Scientist: The target is the PTS EIIA type-2 domain of Escherichia coli multiphosphoryl transfer protein 2: PLVTAECITLESDWRSKEEVLKGMTDNLLLAGRCRYPRKLEADLWAREAVFSTGLGFSFAIPHSKSEHIEQSTISVARLQAPVRWGDDEAQFIIMLTLNKHAAGDQHMRIFSRLARRIMHEEFRNALVNAASADAIASLLQHE

The starting antibody Fv, numbered sequentially along each chain, is: VH: QVQLVQSGAEVKKPGASVKVSCKAFGYTFTDYSLHWVRQAPGQGLEWVGWISPDGDYSNYAQKFQGRVTMTRDTSISTAYMELSRLRSDDTAVYYCARVGSIRTGNTIWGQGTMVTVSS VL: DIQMTQSPSSVSASVGDRVTIACRASESLDDNLNWYQQRPGKAPQLLIYAASSLQSGVPSRFSGSGSGTDFTLTINSLQPEDFATYYCQQALELPLTFGGGTKLEIK

Colleague: All structures and binding effects here are computed predictions, not experimental measurements.

Scientist: The first trial makes VH G100H and S101M in CDR-H3. The glycine shares a backbone hydrogen bond with target S52, and the serine rests against it. What happens?

Colleague: Predicted binding is much weaker than for the starting design, our reference. No reliable pose emerges, so I can only suspect that larger side chains crowd this close backbone approach.

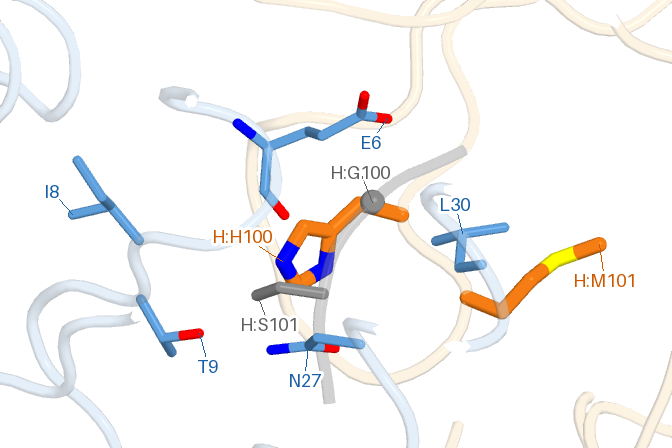
VH G100H and S101M near target E6, I8 and N27, with the old binder overlaid on the new pose, old side chains gray, new ones orange and target residues blue. In every panel, a dashed line is a polar contact in that particular model; the description keeps to bonds found in a majority of the models.

Scientist: What about VH D31Y and Y57F? The aspartate forms a salt bridge with target R84; the tyrosine hydrogen-bonds to target E41 and touches A42 and W45.

Colleague: Predicted binding is about the same, so the reference stays. Both polar links disappear, but the new rings preserve the packing, which may be enough.

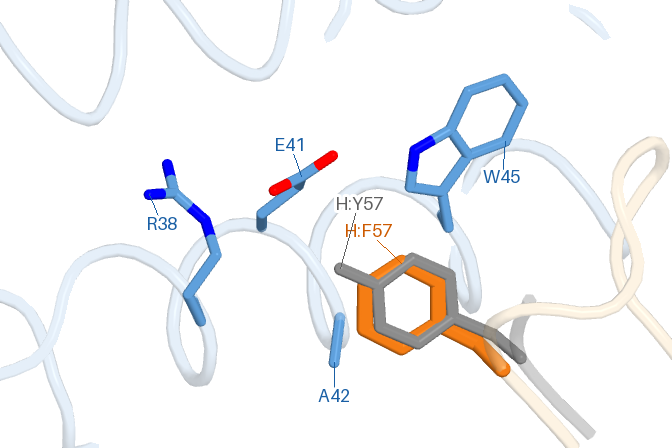
VH Y57F beside target E41, A42 and W45.

Scientist: VH R103 touches target L55 and pairs with D88, while VL L94 touches target A46 and V50. How do VH R103L and VL L94F fare?

Colleague: They are expected to hurt badly, and the pose is uncertain. Losing the salt bridge or crowding the target helix could be responsible.

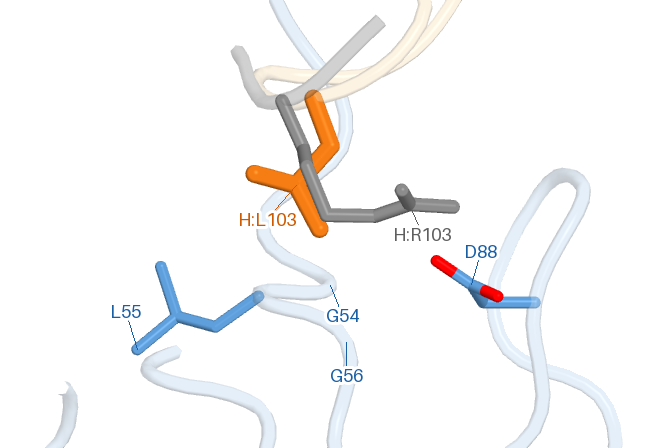
VH R103L near target L55 and D88.

Scientist: Next come VH T30N, G100Y and T104N. The original residues respectively graze target E18, bond to S52's backbone and hydrogen-bond to D87.

Colleague: These are predicted to weaken binding. The asparagines keep the old contacts, while VH Y100 leans on target F51 and loses the backbone bond, possibly a poor exchange.

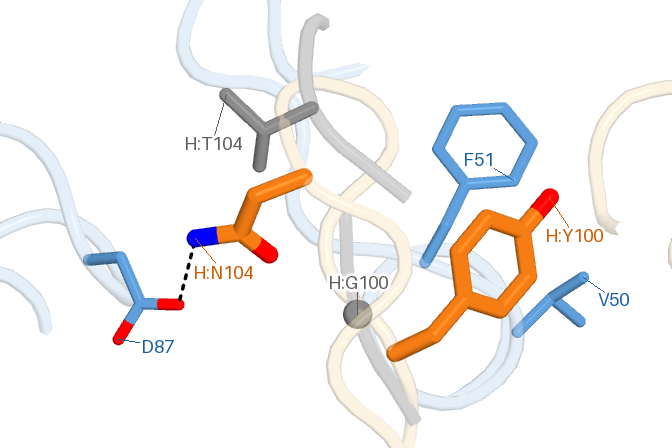
VH G100Y and T104N with target V50, F51 and D87.

Scientist: And VH S33A with D54N? The serine scarcely reaches target A49, and the aspartate sits near target E18, also negative.

Colleague: Predicted binding is stronger, making this the reference. VH A33 nestles against target A49, and VH N54 hydrogen-bonds to target E18. Relieving repulsion plausibly contributes, although VH D56 now lies near that glutamate.

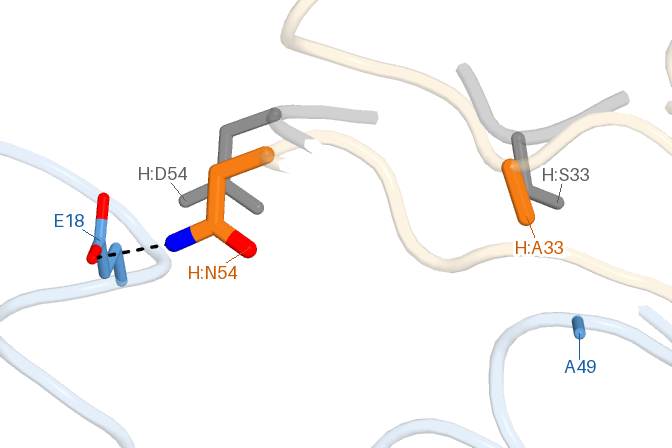
VH D54N and S33A with target E18 and A49.

Scientist: Now VH V99T, VH N106Y and VL L92E, where the old side chains contact target F51, D87 and M108, respectively?

Colleague: They are expected to hurt. VH T99 bonds to the backbone of target A49 and V50, and VL E92 pairs with target K65, but VH Y106 loses its partner. The new polar links may not repay the lost hydrophobic contacts.

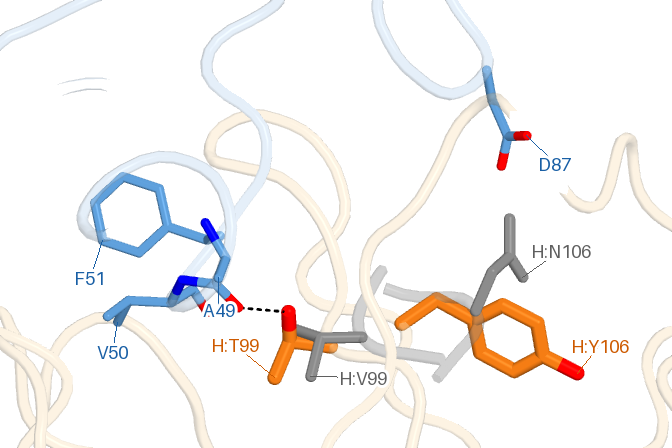
VH V99T and N106Y near target A49, V50, F51 and D87.

Scientist: VH V99 and VL A91 touch target F51, and VL L96 touches target V50. What of VH V99K with VL A91Y and L96Y?

Colleague: Predicted binding is far weaker, without a trustworthy pose. A charge and two large rings may overfill the space around this hydrophobic pair.

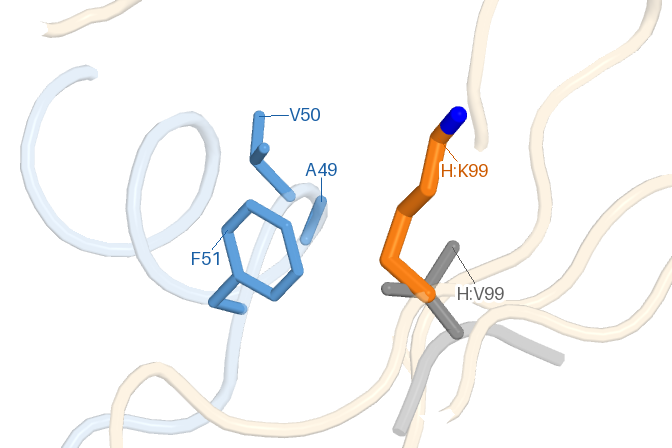
VH V99K beside target A49, V50 and F51.

Scientist: Take VH Y57K and S101I. The tyrosine lies along target R38, E41, A42 and W45; the serine meets target S52.

Colleague: The pair is predicted to weaken binding greatly. No dependable pose shows why, though removing the ring or crowding CDR-H3 are candidates.

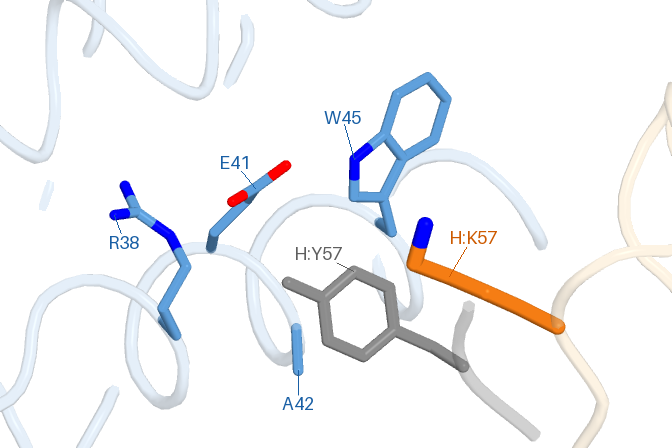
VH Y57K with target R38, E41, A42 and W45.

Scientist: How about VH R98Y, VH R103K and VL A91K? In the reference, these positions respectively brush target D87, engage L55 and D88, and touch F51.

Colleague: They are expected to hurt severely. VH Y98 bonds to target D87, and VH K103 keeps the D88 salt bridge but loses L55. VL K91 presses against target V50 and F51, where burying a charge is probably costly.

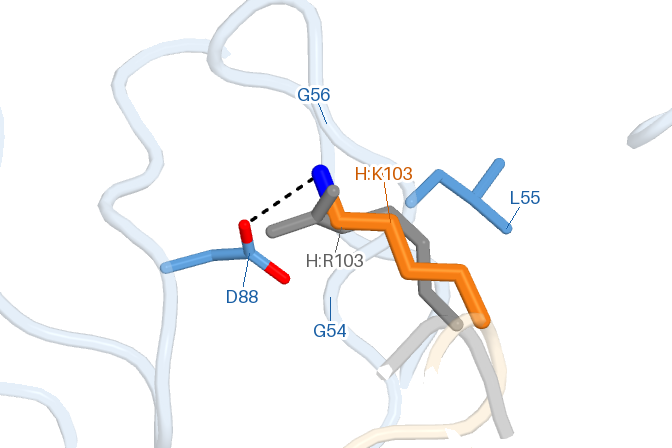
VH R103K near target L55 and D88.

Scientist: VH G100I and VL N34F replace the backbone partner of target S52 and an asparagine resting on target F51. How do they fare?

Colleague: They are predicted to weaken binding sharply, leaving no credible pose. Added bulk is again a plausible cause.

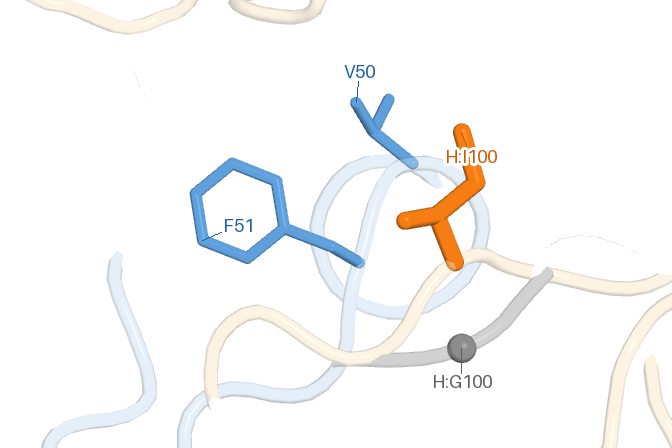
VH G100I near target V50 and F51.

Scientist: VH Y32 hydrogen-bonds to target D87 and touches G86; VH H35 bonds to target A49's backbone. What do VH Y32L and H35M, both in CDR-H1, do?

Colleague: Predicted binding is weaker, so neither mutation is carried forward. The leucine retains only target G86, and the methionine has no lasting contact, suggesting that the missing hydrogen bonds matter.

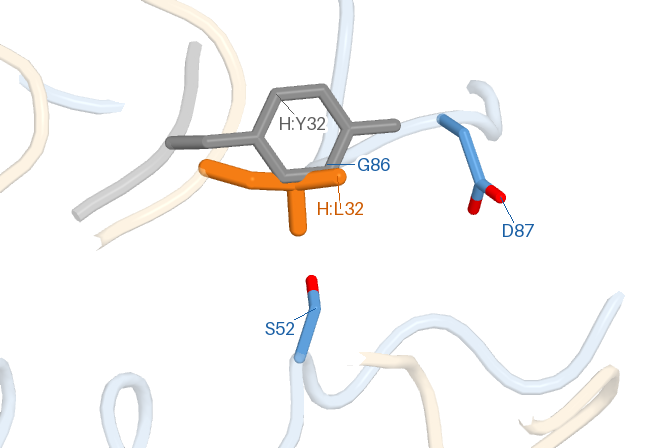
VH Y32L beside target S52, G86 and D87.

Scientist: Next, VH A33S reverses the mutation touching target A49, and VL N32F replaces a residue that just reaches target M108.

Colleague: Predicted binding hardly changes, and neither is kept. VL F32 covers target F51 and M108, while VH S33 loosens its contact with target A49. A gain and a loss may cancel.

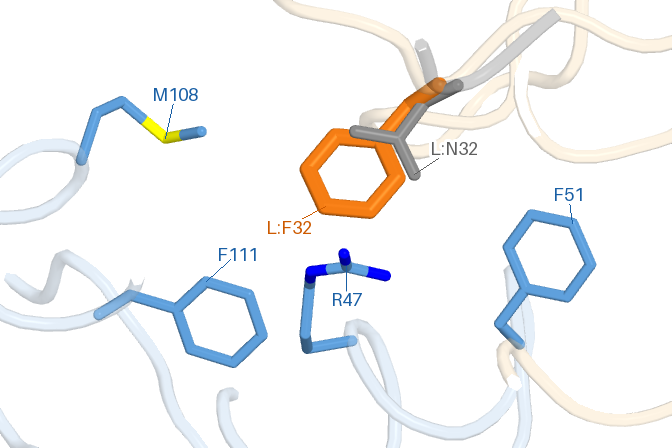
VL N32F among target F51, M108 and F111.

Scientist: What if VH A33S comes with VH Y32H and VL Q55E? The alanine touches target A49, the tyrosine contacts target G86 and D87, and the glutamine meets nothing consistently.

Colleague: Binding is expected to stay similar, so the reference stands. VH H32 still bonds to target D87, VH S33 touches target A49, and VL E55 finds no steady partner. Histidine seems an adequate substitute.

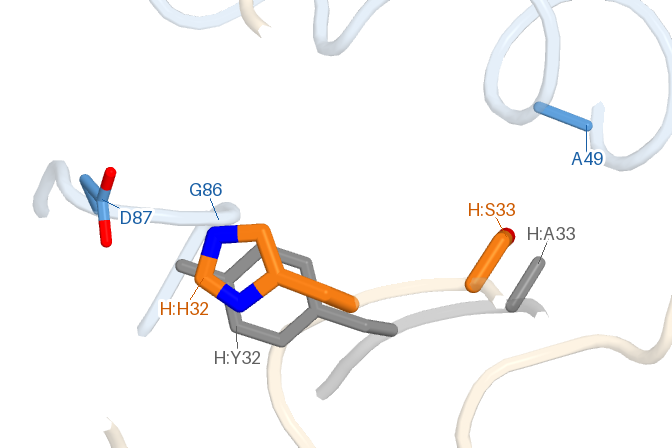
VH Y32H and A33S with target A49, G86 and D87.

Scientist: And VL D30Y with N32F? Both old residues skim target M108, and the aspartate also skims S112.

Colleague: They are predicted to strengthen binding and enter the reference. Both rings meet target M108; VL Y30 bonds to target D105's backbone, and VL F32 reaches target F51 and F111. Better coverage of this hydrophobic patch likely explains it.

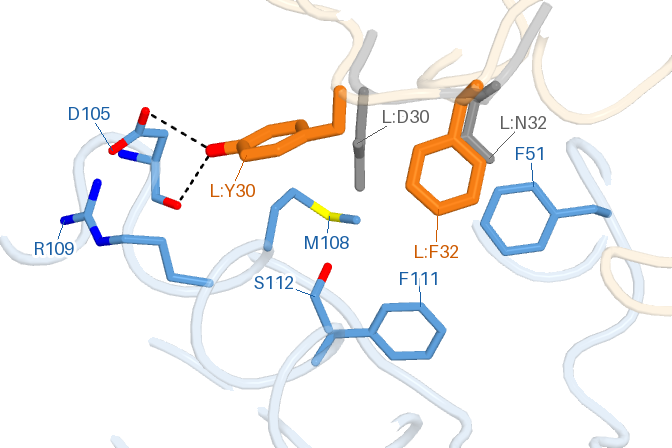
VL D30Y and N32F with target F51, D105, M108 and F111.

Scientist: Now VH D31T, VH I102V and VL Y30N. The aspartate pairs with target R84, the isoleucine contacts F51, F111 and S52's backbone, and the tyrosine meets D105 and M108.

Colleague: Predicted binding is weaker. VH V102 preserves the isoleucine's contacts, but VH T31 loses the salt bridge, and VL N30 trades its partners for a bond to target S112. Either loss could contribute.

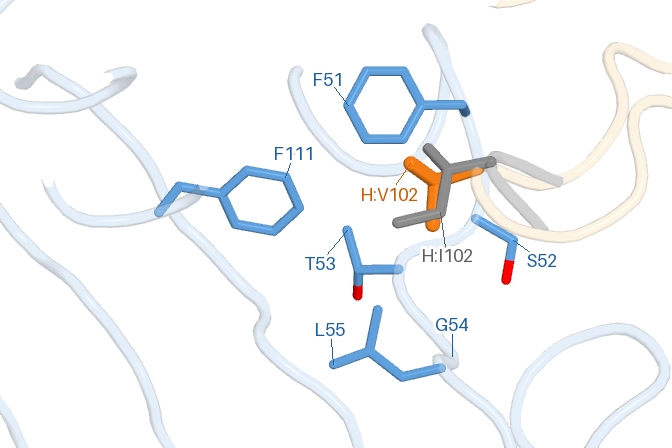
VH I102V among target F51, S52, T53 and F111.

Scientist: Starting from those same isoleucine and tyrosine contacts, what about VH I102L and VL Y30S?

Colleague: Predicted binding is essentially unchanged, and the reference remains. VH L102 keeps only target F51, while VL S30 bonds to target S112. VH T104 gains a bond to target D87, but the contacts don't clearly explain this tolerance.

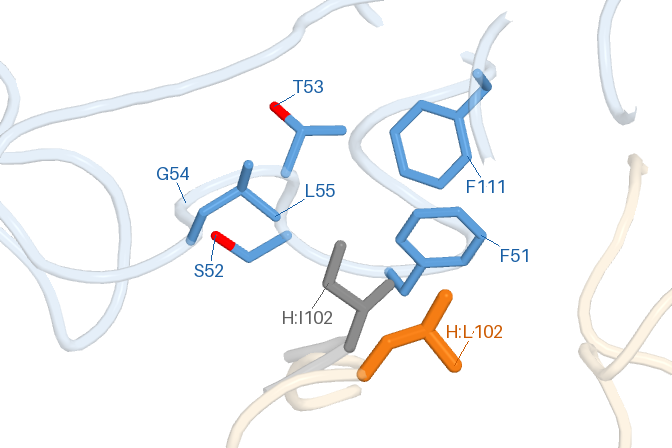
VH I102L among target F51, S52 and F111.

Scientist: Consider VH Y32H, D56R and V99E. The tyrosine contacts target G86 and D87, the aspartate faces E18, and the valine touches V50.

Colleague: Together they are expected to help, and all join the reference. VH R56 forms a salt bridge with target E18, VH H32 keeps a bond to target D87, and VH E99 touches target A49. Turning repulsion into attraction is a likely reason, though it isn't isolated.

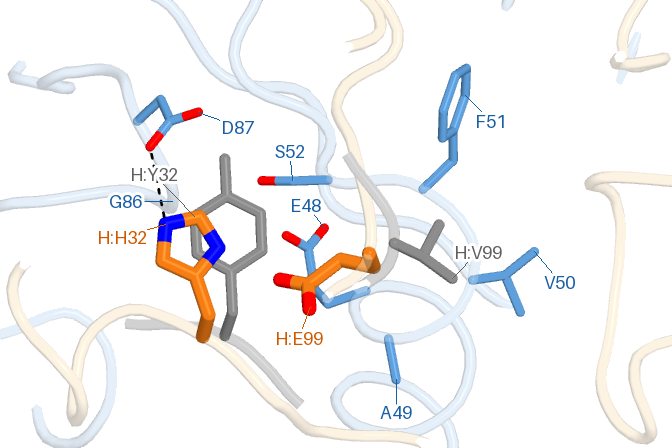
VH Y32H and V99E near target A49, V50, G86 and D87.

Scientist: What about VH Y57F and E99S? The tyrosine now rests on target A42 and W45, and the glutamate on A49.

Colleague: They are predicted to weaken binding. VH F57 keeps its packing, while VH S99 hardly reaches target A49. VH R56 also approaches target R38 and E41. VH Y57F appears tolerated in an earlier trial, which tentatively implicates the serine.

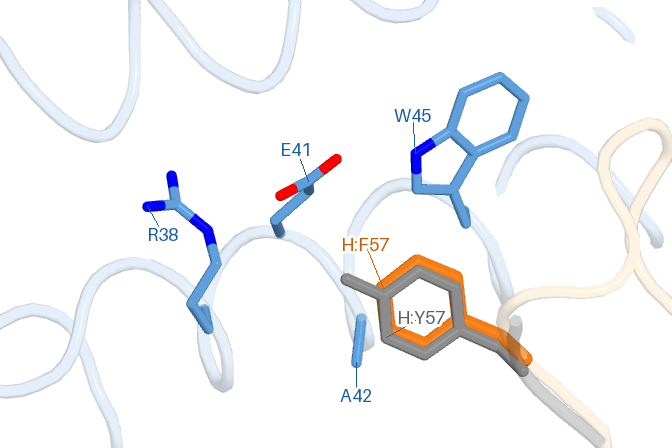
VH Y57F beside target R38, E41, A42 and W45.

Scientist: Which design is best overall?

Colleague: The one with VH Y32H, S33A, D54N, D56R and V99E plus VL D30Y and N32F. Its predicted binding is much stronger than at the start, with a confidently modelled interface: VH: QVQLVQSGAEVKKPGASVKVSCKAFGYTFTDHALHWVRQAPGQGLEWVGWISPNGRYSNYAQKFQGRVTMTRDTSISTAYMELSRLRSDDTAVYYCAREGSIRTGNTIWGQGTMVTVSS VL: DIQMTQSPSSVSASVGDRVTIACRASESLYDFLNWYQQRPGKAPQLLIYAASSLQSGVPSRFSGSGSGTDFTLTINSLQPEDFATYYCQQALELPLTFGGGTKLEIK

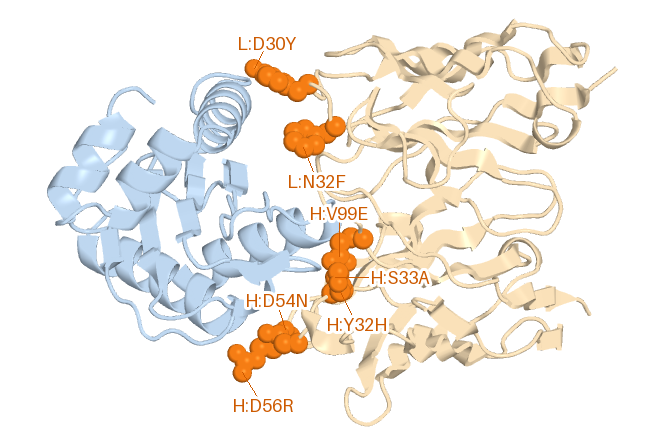
The final complex, with the target pale blue, the binder pale orange and mutated side chains as orange spheres.

Scientist: So what does this target want from a binder?

Colleague: The predictions favor hydrophobic coverage of target W45 through F51, supplied by aromatic VH W50 and Y57, VH I102, and VL L94 and L96. Aromatics at VL 30 and 32 extend it to target M108 and F111.

They also favor complementary charges: neutral VH N54 and positive VH R56 by target E18, VH R98 and R103 by target D87 and D88, and VH D31 by target R84. Hydrogen-bonding side chains suit VH 32 and 35.

They disfavor acids facing target E18, lysine beside target V50 and F51, and extra bulk at VH G100, VH S101 or VL A91. Because every trial combines mutations, these single-position preferences remain inferences.